Designing a minibinder against an Acinetobacter tetratricopeptide repeat protein

A tyrosine, with its broad ring and polar tip, stands beside a stretch of valine, isoleucine, glycine and leucine in the binding site of this target, a tetratricopeptide repeat protein from the Acinetobacter calcoaceticus/baumannii complex.

Target sequence: MSHFKFYSAHNLGVSYYKGLGITEDKAKAFKYFSQSAELGLLQSQVIVAGLLYNGEGVTKDHKKAFEWALKAANQGDVESQNNIGLAYENGDGVAKDPVLAKKWFEKAANNGSVLGQYNLALKYFDGNGVEQNFSKSIEYAEKAANAQNKAAIQLLVDIYSNDRSPKYNPEKANYWKSKL

Starting binder sequence: DEDEDLDPNGPVAGMLKILMRYDLKQWAKANGLDGQSPKEVVLEREDEVRAMLKKDFKSKKVIDAFIEQIKAE

A model of the two together, with the target as the first chain:
């Protein structure tokens, strides 16, 4: 019965957001998505975070957006896990914390997030919130690059092109450059 | 207005991708394709899916990211 109720509220939220069979009303969309999110529906928690972030049907509130994204991330939403990492990295709705950013990027990366893999590679490249480690940077950047993430490809080019690094390898730099 | 340049990452993009998945499921059902996975539908009918999504979603970058996400599933 409770599962049935939060899908009903979620679908009303979609209908008001898009104007499906009723006049579009983003404030009512936010209301019904919030009801569904409070009942624990993951999709509604992700949507409520986005609505609060952008100020759609509700006053923009990055702190509340972070709180709802964290609930979604704790339910295993991989994209939300990466977004929590970014929020800690940038101090967006939460106090900046590079150590927590790395931990959340690692969780996202290990759960298959291509963006999480790239962001974790950057953390190991920069040594911000974690000890610098070019081998681990390459490991995670290659995972994201194999999934066509262009920023990860560029990072690999930068690492392999640096003739002052023990990872210098112009042949591998040219290989990844060709994939841009 | 500015949705065309929306970052394909972050909470707004995450929200939009959920709404796109809802629309893909409804479109597939309306076209007799609800027996196929979203990946199969997109691989076979990408241009039609993109045209359907463009009716309600303005960000090409987020649509591209969504389509690539579905293909990778």
């Amino acid at each position: 019965m409770s599962h049935f109720k939060f899908y009903s509220a979620h679908n009303l939220g979609v209908s008001y957001y898009k104007g499906l069979g009723i006049t579009e009303d983003k404030a009512k969309a936010f209301k019904y998505f919030s009801q569904s999110a409070e009942l624990g529906l993951l999709q509604s928690q992700v949507i409520v975070a986005g609505l609060l972030y952008n100020g759609e049907g509700v006053t923009k509130d990055h702190k509340k957006a972070f709180e709802w994204a964290l609930k979604a991330a704790n339910q295993g939403d991989v994209e939300s896990q990466n977004n929590i990492g970014l929020a800690y990295e940038n101090g967006d709705g939460v106090a900046k914390d590079p150590v927590l950013a790395k931990k959340w990027f690692e969780k996202a990366a290990n759960n298959g997030s291509v963006l999480g893999q790239y962001n974790l590679a950057l953390k190991y490249f920069d040594g911000n919130g974690v000890e610098q480690n070019f081998s681990k940077s390459i490991e995670y950047a290659e995972k994201a690059a194999n999934a066509q993430n262009k920023a990860a490809i560029q990072l690999l080019v930068d690492i392999y092109s640096n003739d002052r690094s023990p990872k210098y390898n112009p042949e591998k730099a040219n290989y990844w450059k060709s994939k841009l | 207005d500015e949705d065309e340049d929306l970052d394909p990452n972050g909470p707004v993009a995450g929200m939009l991708k959920i709404l796109m998945r809802y629309d893909l499921k409804q479109w597939a059902k309306a076209n007799g394709l609800d027996g196929q996975s979203p990946k199969e539908v997109v691989l076979e009918r990408e241009d039609e899916v993109r045209a359907m999504l463009k009716k309600d979603f303005k960000s090409k970058k987020v649509i591209d990211a969504f389509i690539e996400q579905i293909k990778a599933e």

That tyrosine is target Y53, and the 73-residue binder initially meets it with P11 and V12, in the first of its three helices. All structures and changes in binding here are computed, not measured. Each mutant is built on the running best and compared with it.

1. What does G14N + L16Y do to the starting design? Prediction: computed binding goes up. In binder helix 1, G14 only grazes target V46 and E79, whereas N14 rests against V46 and hydrogen-bonds to target S80. Binder Y16 adds faint contacts, and K17 loses its salt bridge to target E79. Filling the space beside the glycine plausibly helps, though neither change is tested alone. Both are kept.

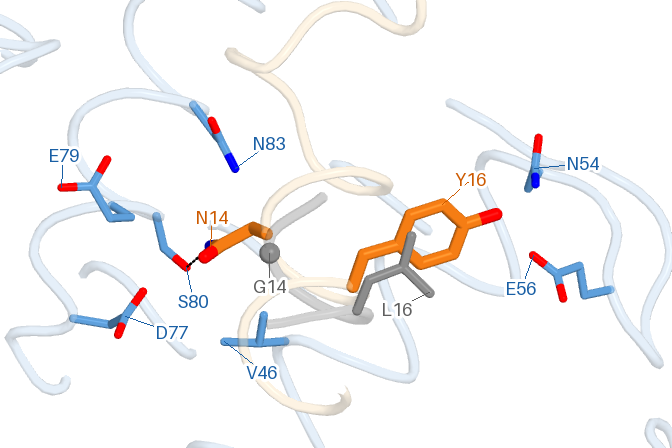
G14N + L16Y, with old side chains gray, new ones orange and target residues, including V46, E79 and S80, blue. These views use one predicted model apiece and draw its polar contacts as dashes; the description keeps to bonds found in a majority of the models.

2. How does P8Q + L19D fare? Prediction: it ranks far lower, and no reliable bound structure emerges. In the running best, binder loop residue P8 brushes target L115, and L19 in helix 1 leans on target Y17. Putting a charge against that ring is a likely cost.

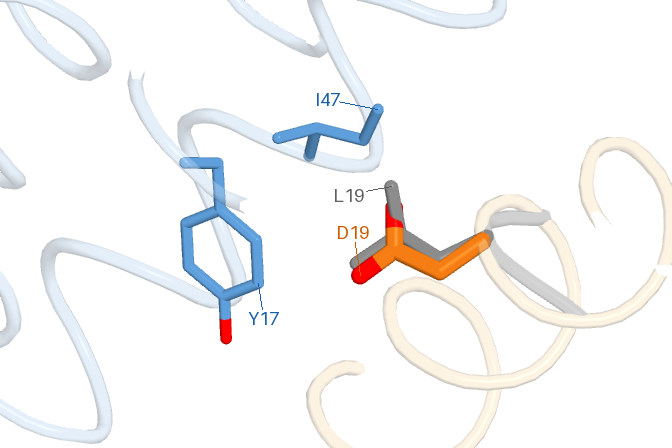
L19D laid onto the earlier pose, with target Y17 and I47.

3. What follows from I18R + D23S in helix 1? Prediction: the pair is expected to hurt. Binder R18 retains contact with target V46 and I47, loses Q43 and forms a salt bridge to D77. Binder S23 gives up the bridge to target K18, while K17 regains its bridge to target E79. The new charge pairs apparently do not repay the losses.

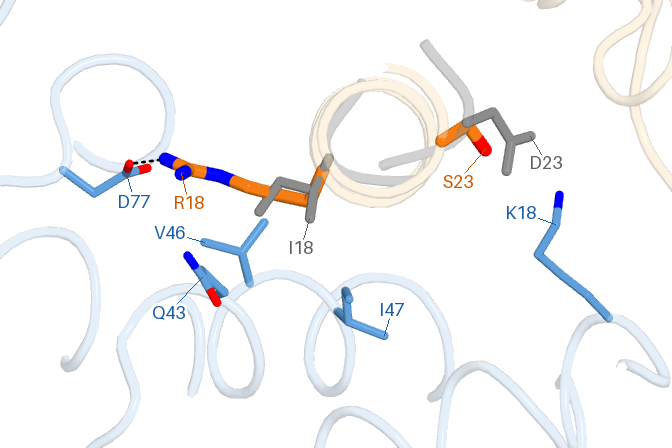
I18R + D23S, with target K18, Q43, V46, I47 and D77.

4. Where does P8E + V41L rank? Prediction: it ranks higher. Binder E8 settles against target L115, perhaps through the nonpolar stem that glutamate extends farther than proline can. Binder N9 leaves L115, and P11 gains contact with target A49. Binder position 41, in helix 2, has no steady target contact before or after. Both changes carry forward.

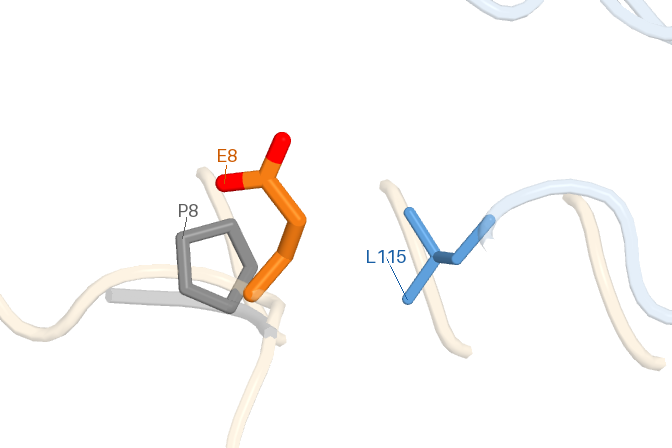
P8E beside target L115.

5. What is the effect of G10A + A72N? Prediction: computed binding goes down. The binder loop's backbone hydrogen bond to target N83 shifts from G10 to P11, and N14 loses contact with target V46 and D77. In helix 3, binder N72 gains a hydrogen bond to the backbone of target A147. Glycine may allow a loop shape that alanine disturbs.

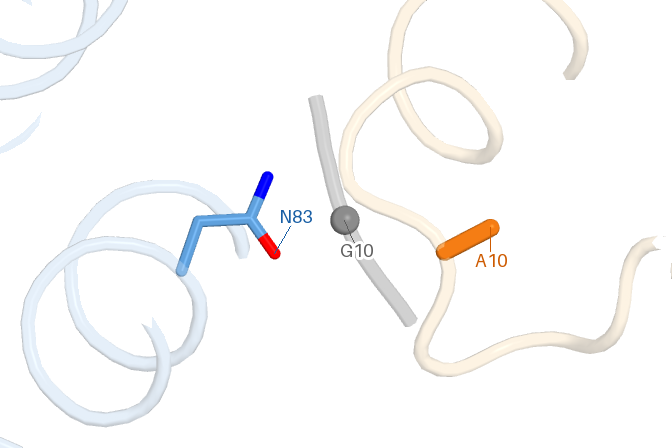
G10A beside target N83.

6. How does L19F + D23A compare? Prediction: it is expected to be a much weaker binder. The pose changes, with binder F19 lying against target F134, N162, R164, S165 and P166 instead of Y17. Binder A23 cannot keep the salt bridge to target K18. Added bulk and a lost charge may together unseat helix 1.

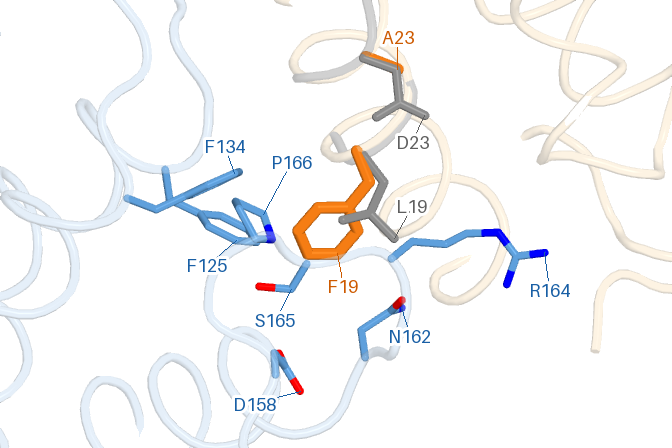
L19F + D23A, with the old binder laid onto the new pose near target F134, N162, R164 and P166.

7. What happens with Y22F + Q69L? Prediction: the mutant ranks far lower and cannot be placed on the target with confidence. In the running best, binder Y22 in helix 1 sits against target V14, and Q69 in helix 3 skims target E79. Both changes remove hydrogen-bonding groups, but these contacts do not explain so large a drop.

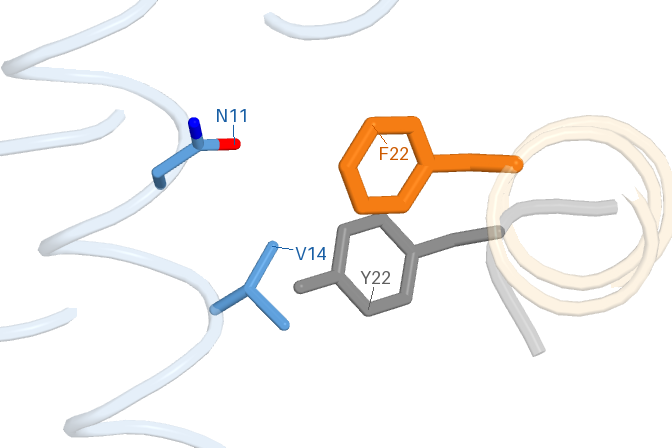
Y22F laid onto the earlier pose, with target N11 and V14.

8. What does K17H + I18A do in helix 1? Prediction: it is computed to be favorable. Where binder K17 only brushes target E79, H17 lies against it and forms a hydrogen bond. Binder A18 still reaches target Q43, V46 and I47. Binder L19 gains target I47, and Q69 engages target E79 and the G112 backbone, suggesting that the binder seats more closely. Both changes join the running best.

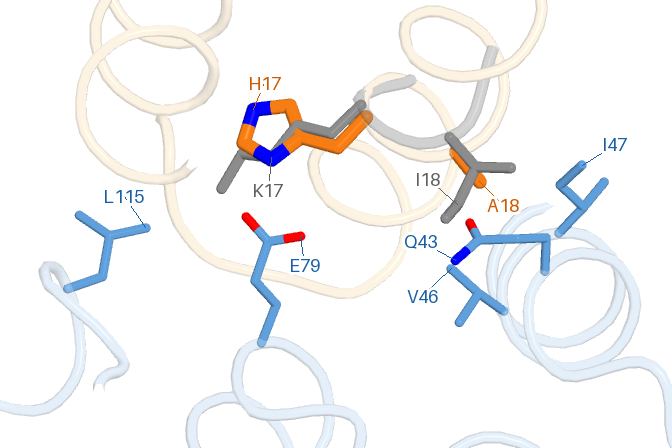
K17H + I18A, with target Q43, V46, I47 and E79.

9. How does R21M + Y22M fare in the same helix? Prediction: computed binding goes down sharply. Binder M21 loses arginine's faint contact with target Q43. Binder M22 keeps target H10 but trades V14 for Q43 and I47, and H17 loses its hydrogen bond to target E79. A flexible methionine may substitute poorly for a flat ring spanning target H10 and V14.

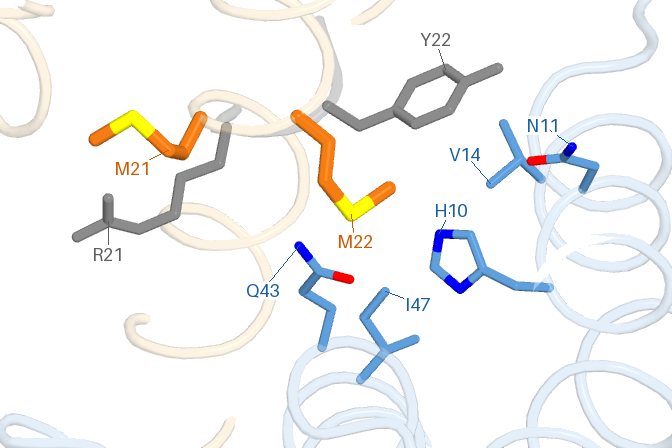
R21M + Y22M, with target H10, V14, Q43 and I47.

10. What comes of E68K + A72G in helix 3? Prediction: it is computed to be unfavorable. Binder E68 touches and hydrogen-bonds to target N149, whereas K68 bonds to the Q148 backbone. Binder G72 loses alanine's light contacts, and Q69 loses its bonds to the backbone of target G112 and V114. The reversed charge or glycine's flexibility could shift the helix.

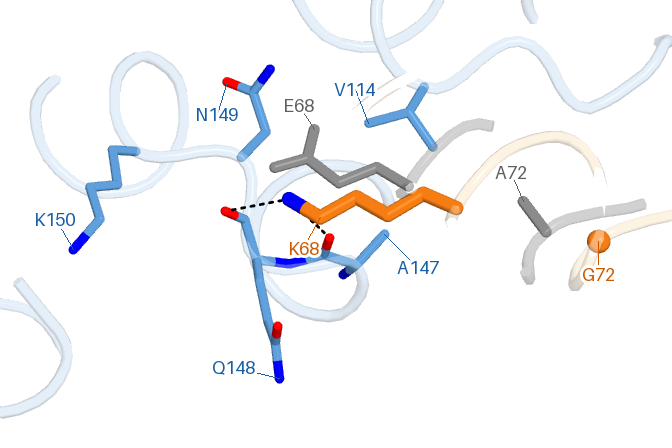
E68K + A72G, with target V114, A147, Q148, N149 and K150.

11. Where does N9H + A65I rank? Prediction: it ranks lower. Binder loop residue N9 hydrogen-bonds to target N82 and N119 and touches L86, while H9 only rests on L115. In helix 3, binder I65 finds no steady partner, and E68 lets go of target N149. The compact amide probably fits the two target asparagines better than a ring does.

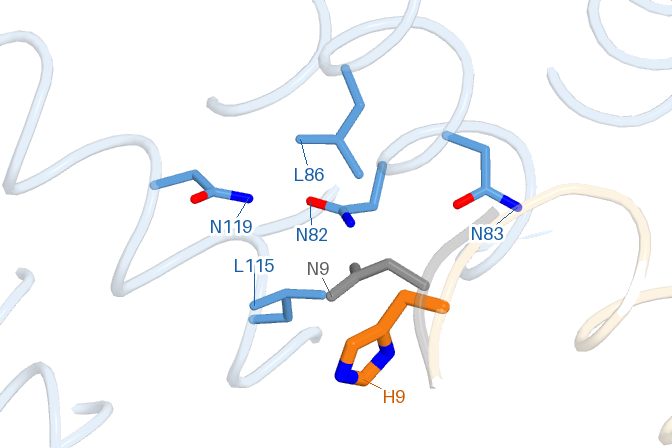
N9H, with target N82, L86, L115 and N119.

12. What about A18T + Q69V? Prediction: the pair is expected to hurt. Binder T18 keeps target Q43 and I47 but loses V46. The short, nonpolar V69 cannot make glutamine's hydrogen bonds to the backbone of target G112 and V114, and binder N9 loses both of its own. Either change could be responsible.

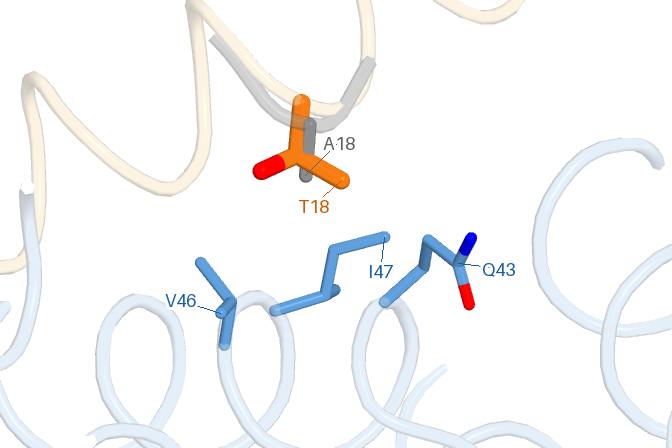
A18T, with target Q43, V46 and I47.

13. How does Y22E + D56V compare? Prediction: it is expected to be a weaker binder. Binder E22 hydrogen-bonds to target H10 but lacks the ring's close fit against H10 and V14. In helix 2, binder V56 loses the salt bridge to target K18. One new hydrogen bond seems too little to replace both.

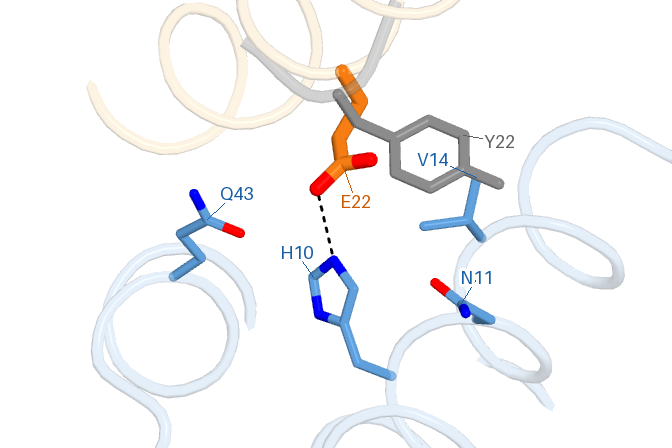
Y22E, with target H10, N11, V14 and Q43.

14. What does P11F + N14L do early in helix 1? Prediction: computed binding goes down. Binder F11 keeps target Y53 and adds target A65, F66, A69 and N83. Binder L14 loses target V46 and the hydrogen bond to S80, while N9 moves from target N82 and L86 to Y53 and D92. The extra nonpolar contact may come at the expense of the polar fit.

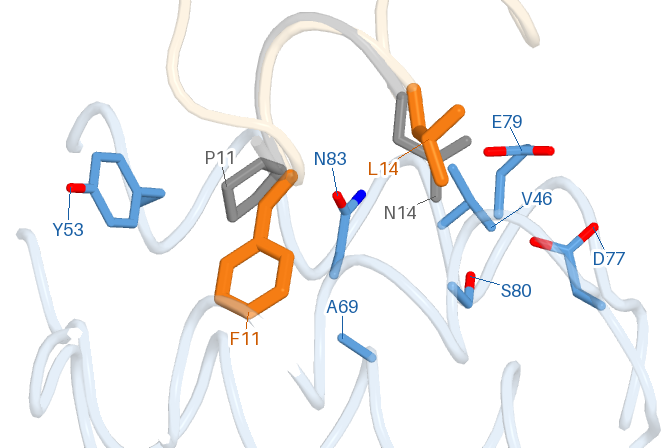
P11F + N14L, with target V46, Y53, A69, S80 and N83.

15. What is the effect of E8Y + A72L? Prediction: it is computed to be strongly unfavorable. Binder Y8 loses contact with target L115, and L72, like alanine before it, only skims the target. The hydrogen bonds from binder N9 to target N119 and from binder E68 to target N149 also disappear. The larger side chains may disturb both the loop and helix 3.

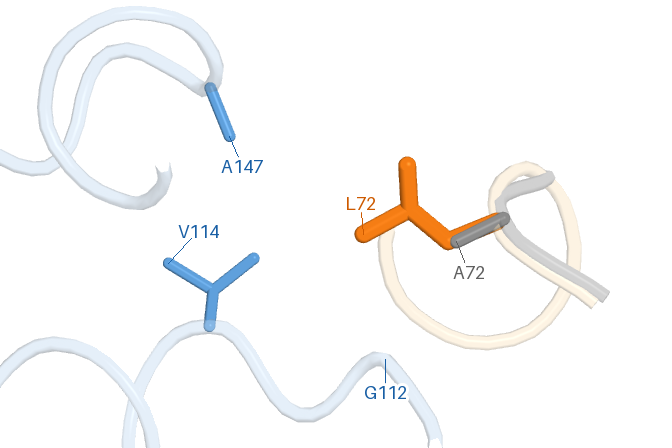
A72L, with target G112, V114 and A147.

16. How does E8D + R21L fare? Prediction: it ranks lower. Binder D8 keeps the charge but only grazes target L115, which N9 now contacts. Binder L21 has no steady partner, and A18 loses target Q43. Reach may matter at position 8, although the accompanying change leaves that uncertain.

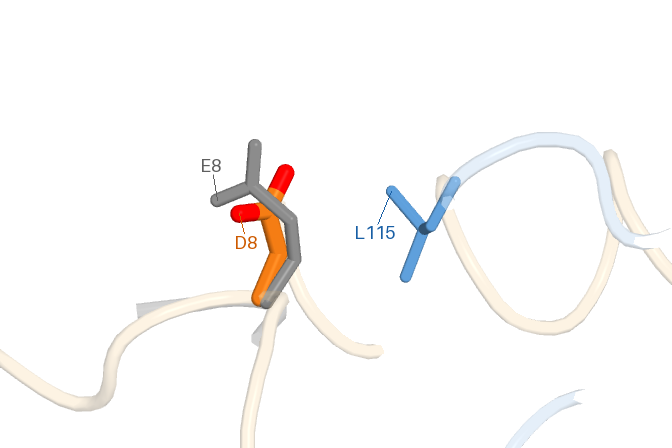
E8D beside target L115.

17. What happens with E8A + Q69S? Prediction: the changes are expected to hurt. Binder A8 hardly reaches target L115, and S69 loses the bonds to the backbone of target G112 and V114. Binder N9 also releases target N82 and N119. Both new side chains seem too short to maintain the old contacts.

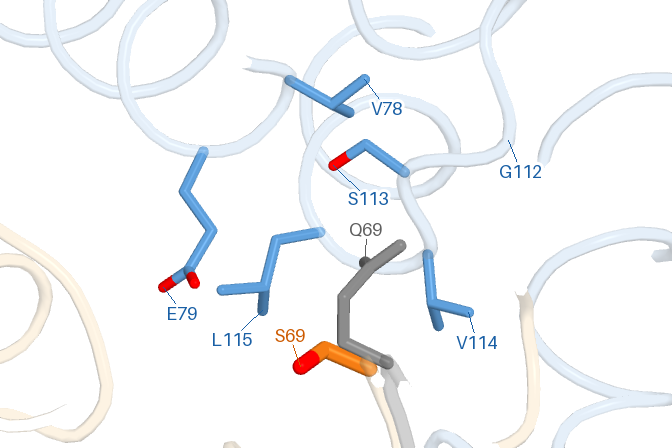
Q69S, with target E79, G112, V114 and L115.

The best design overall is mutant 8, which carries P8E + G14N + L16Y + K17H + I18A + V41L. It ranks far higher than the start, and its interface is predicted with confidence.

Final binder sequence: DEDEDLDENGPVANMYHALMRYDLKQWAKANGLDGQSPKELVLEREDEVRAMLKKDFKSKKVIDAFIEQIKAE

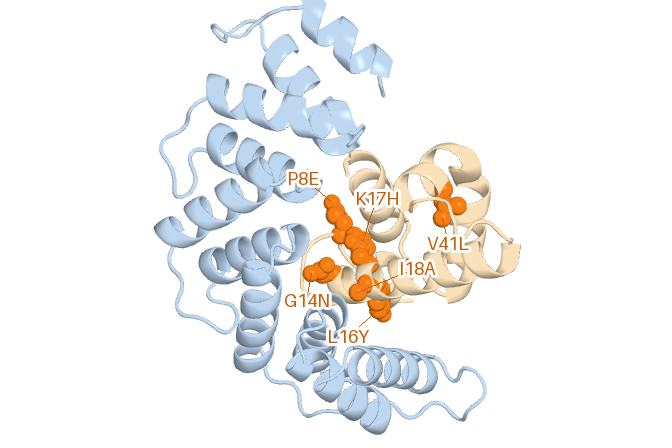
The final complex, with the target pale blue, the binder pale orange and side chains that differ from the start as orange spheres.

The predictions favor a binder whose helix 1 presents a nonpolar face: P11 and V12 on target Y53, M15 on target I47, G50 and L51, a small A18 on target V46 and I47, L19 on target Y17, and Y22 across target H10 and V14. Polar groups border this face, with binder N14 and H17 hydrogen-bonding to target S80 and E79, and binder D23 and D56 pairing with target K18.

In the binder loop, they favor a long E8 against target L115, the N9 amide between target N82 and N119, and G10 bonding to target N83. In helix 3, they favor long polar side chains, with E68 reaching target N149 and Q69 the backbone of target G112 and V114.

Because the changes come in pairs, preferences at single positions remain inferences. With that caution, the predictions argue against charge or an aromatic ring at binder position 19, replacing Y22 or A72, crowding positions 9 to 11, shortening E8 or Q69, and removing either acid that faces target K18.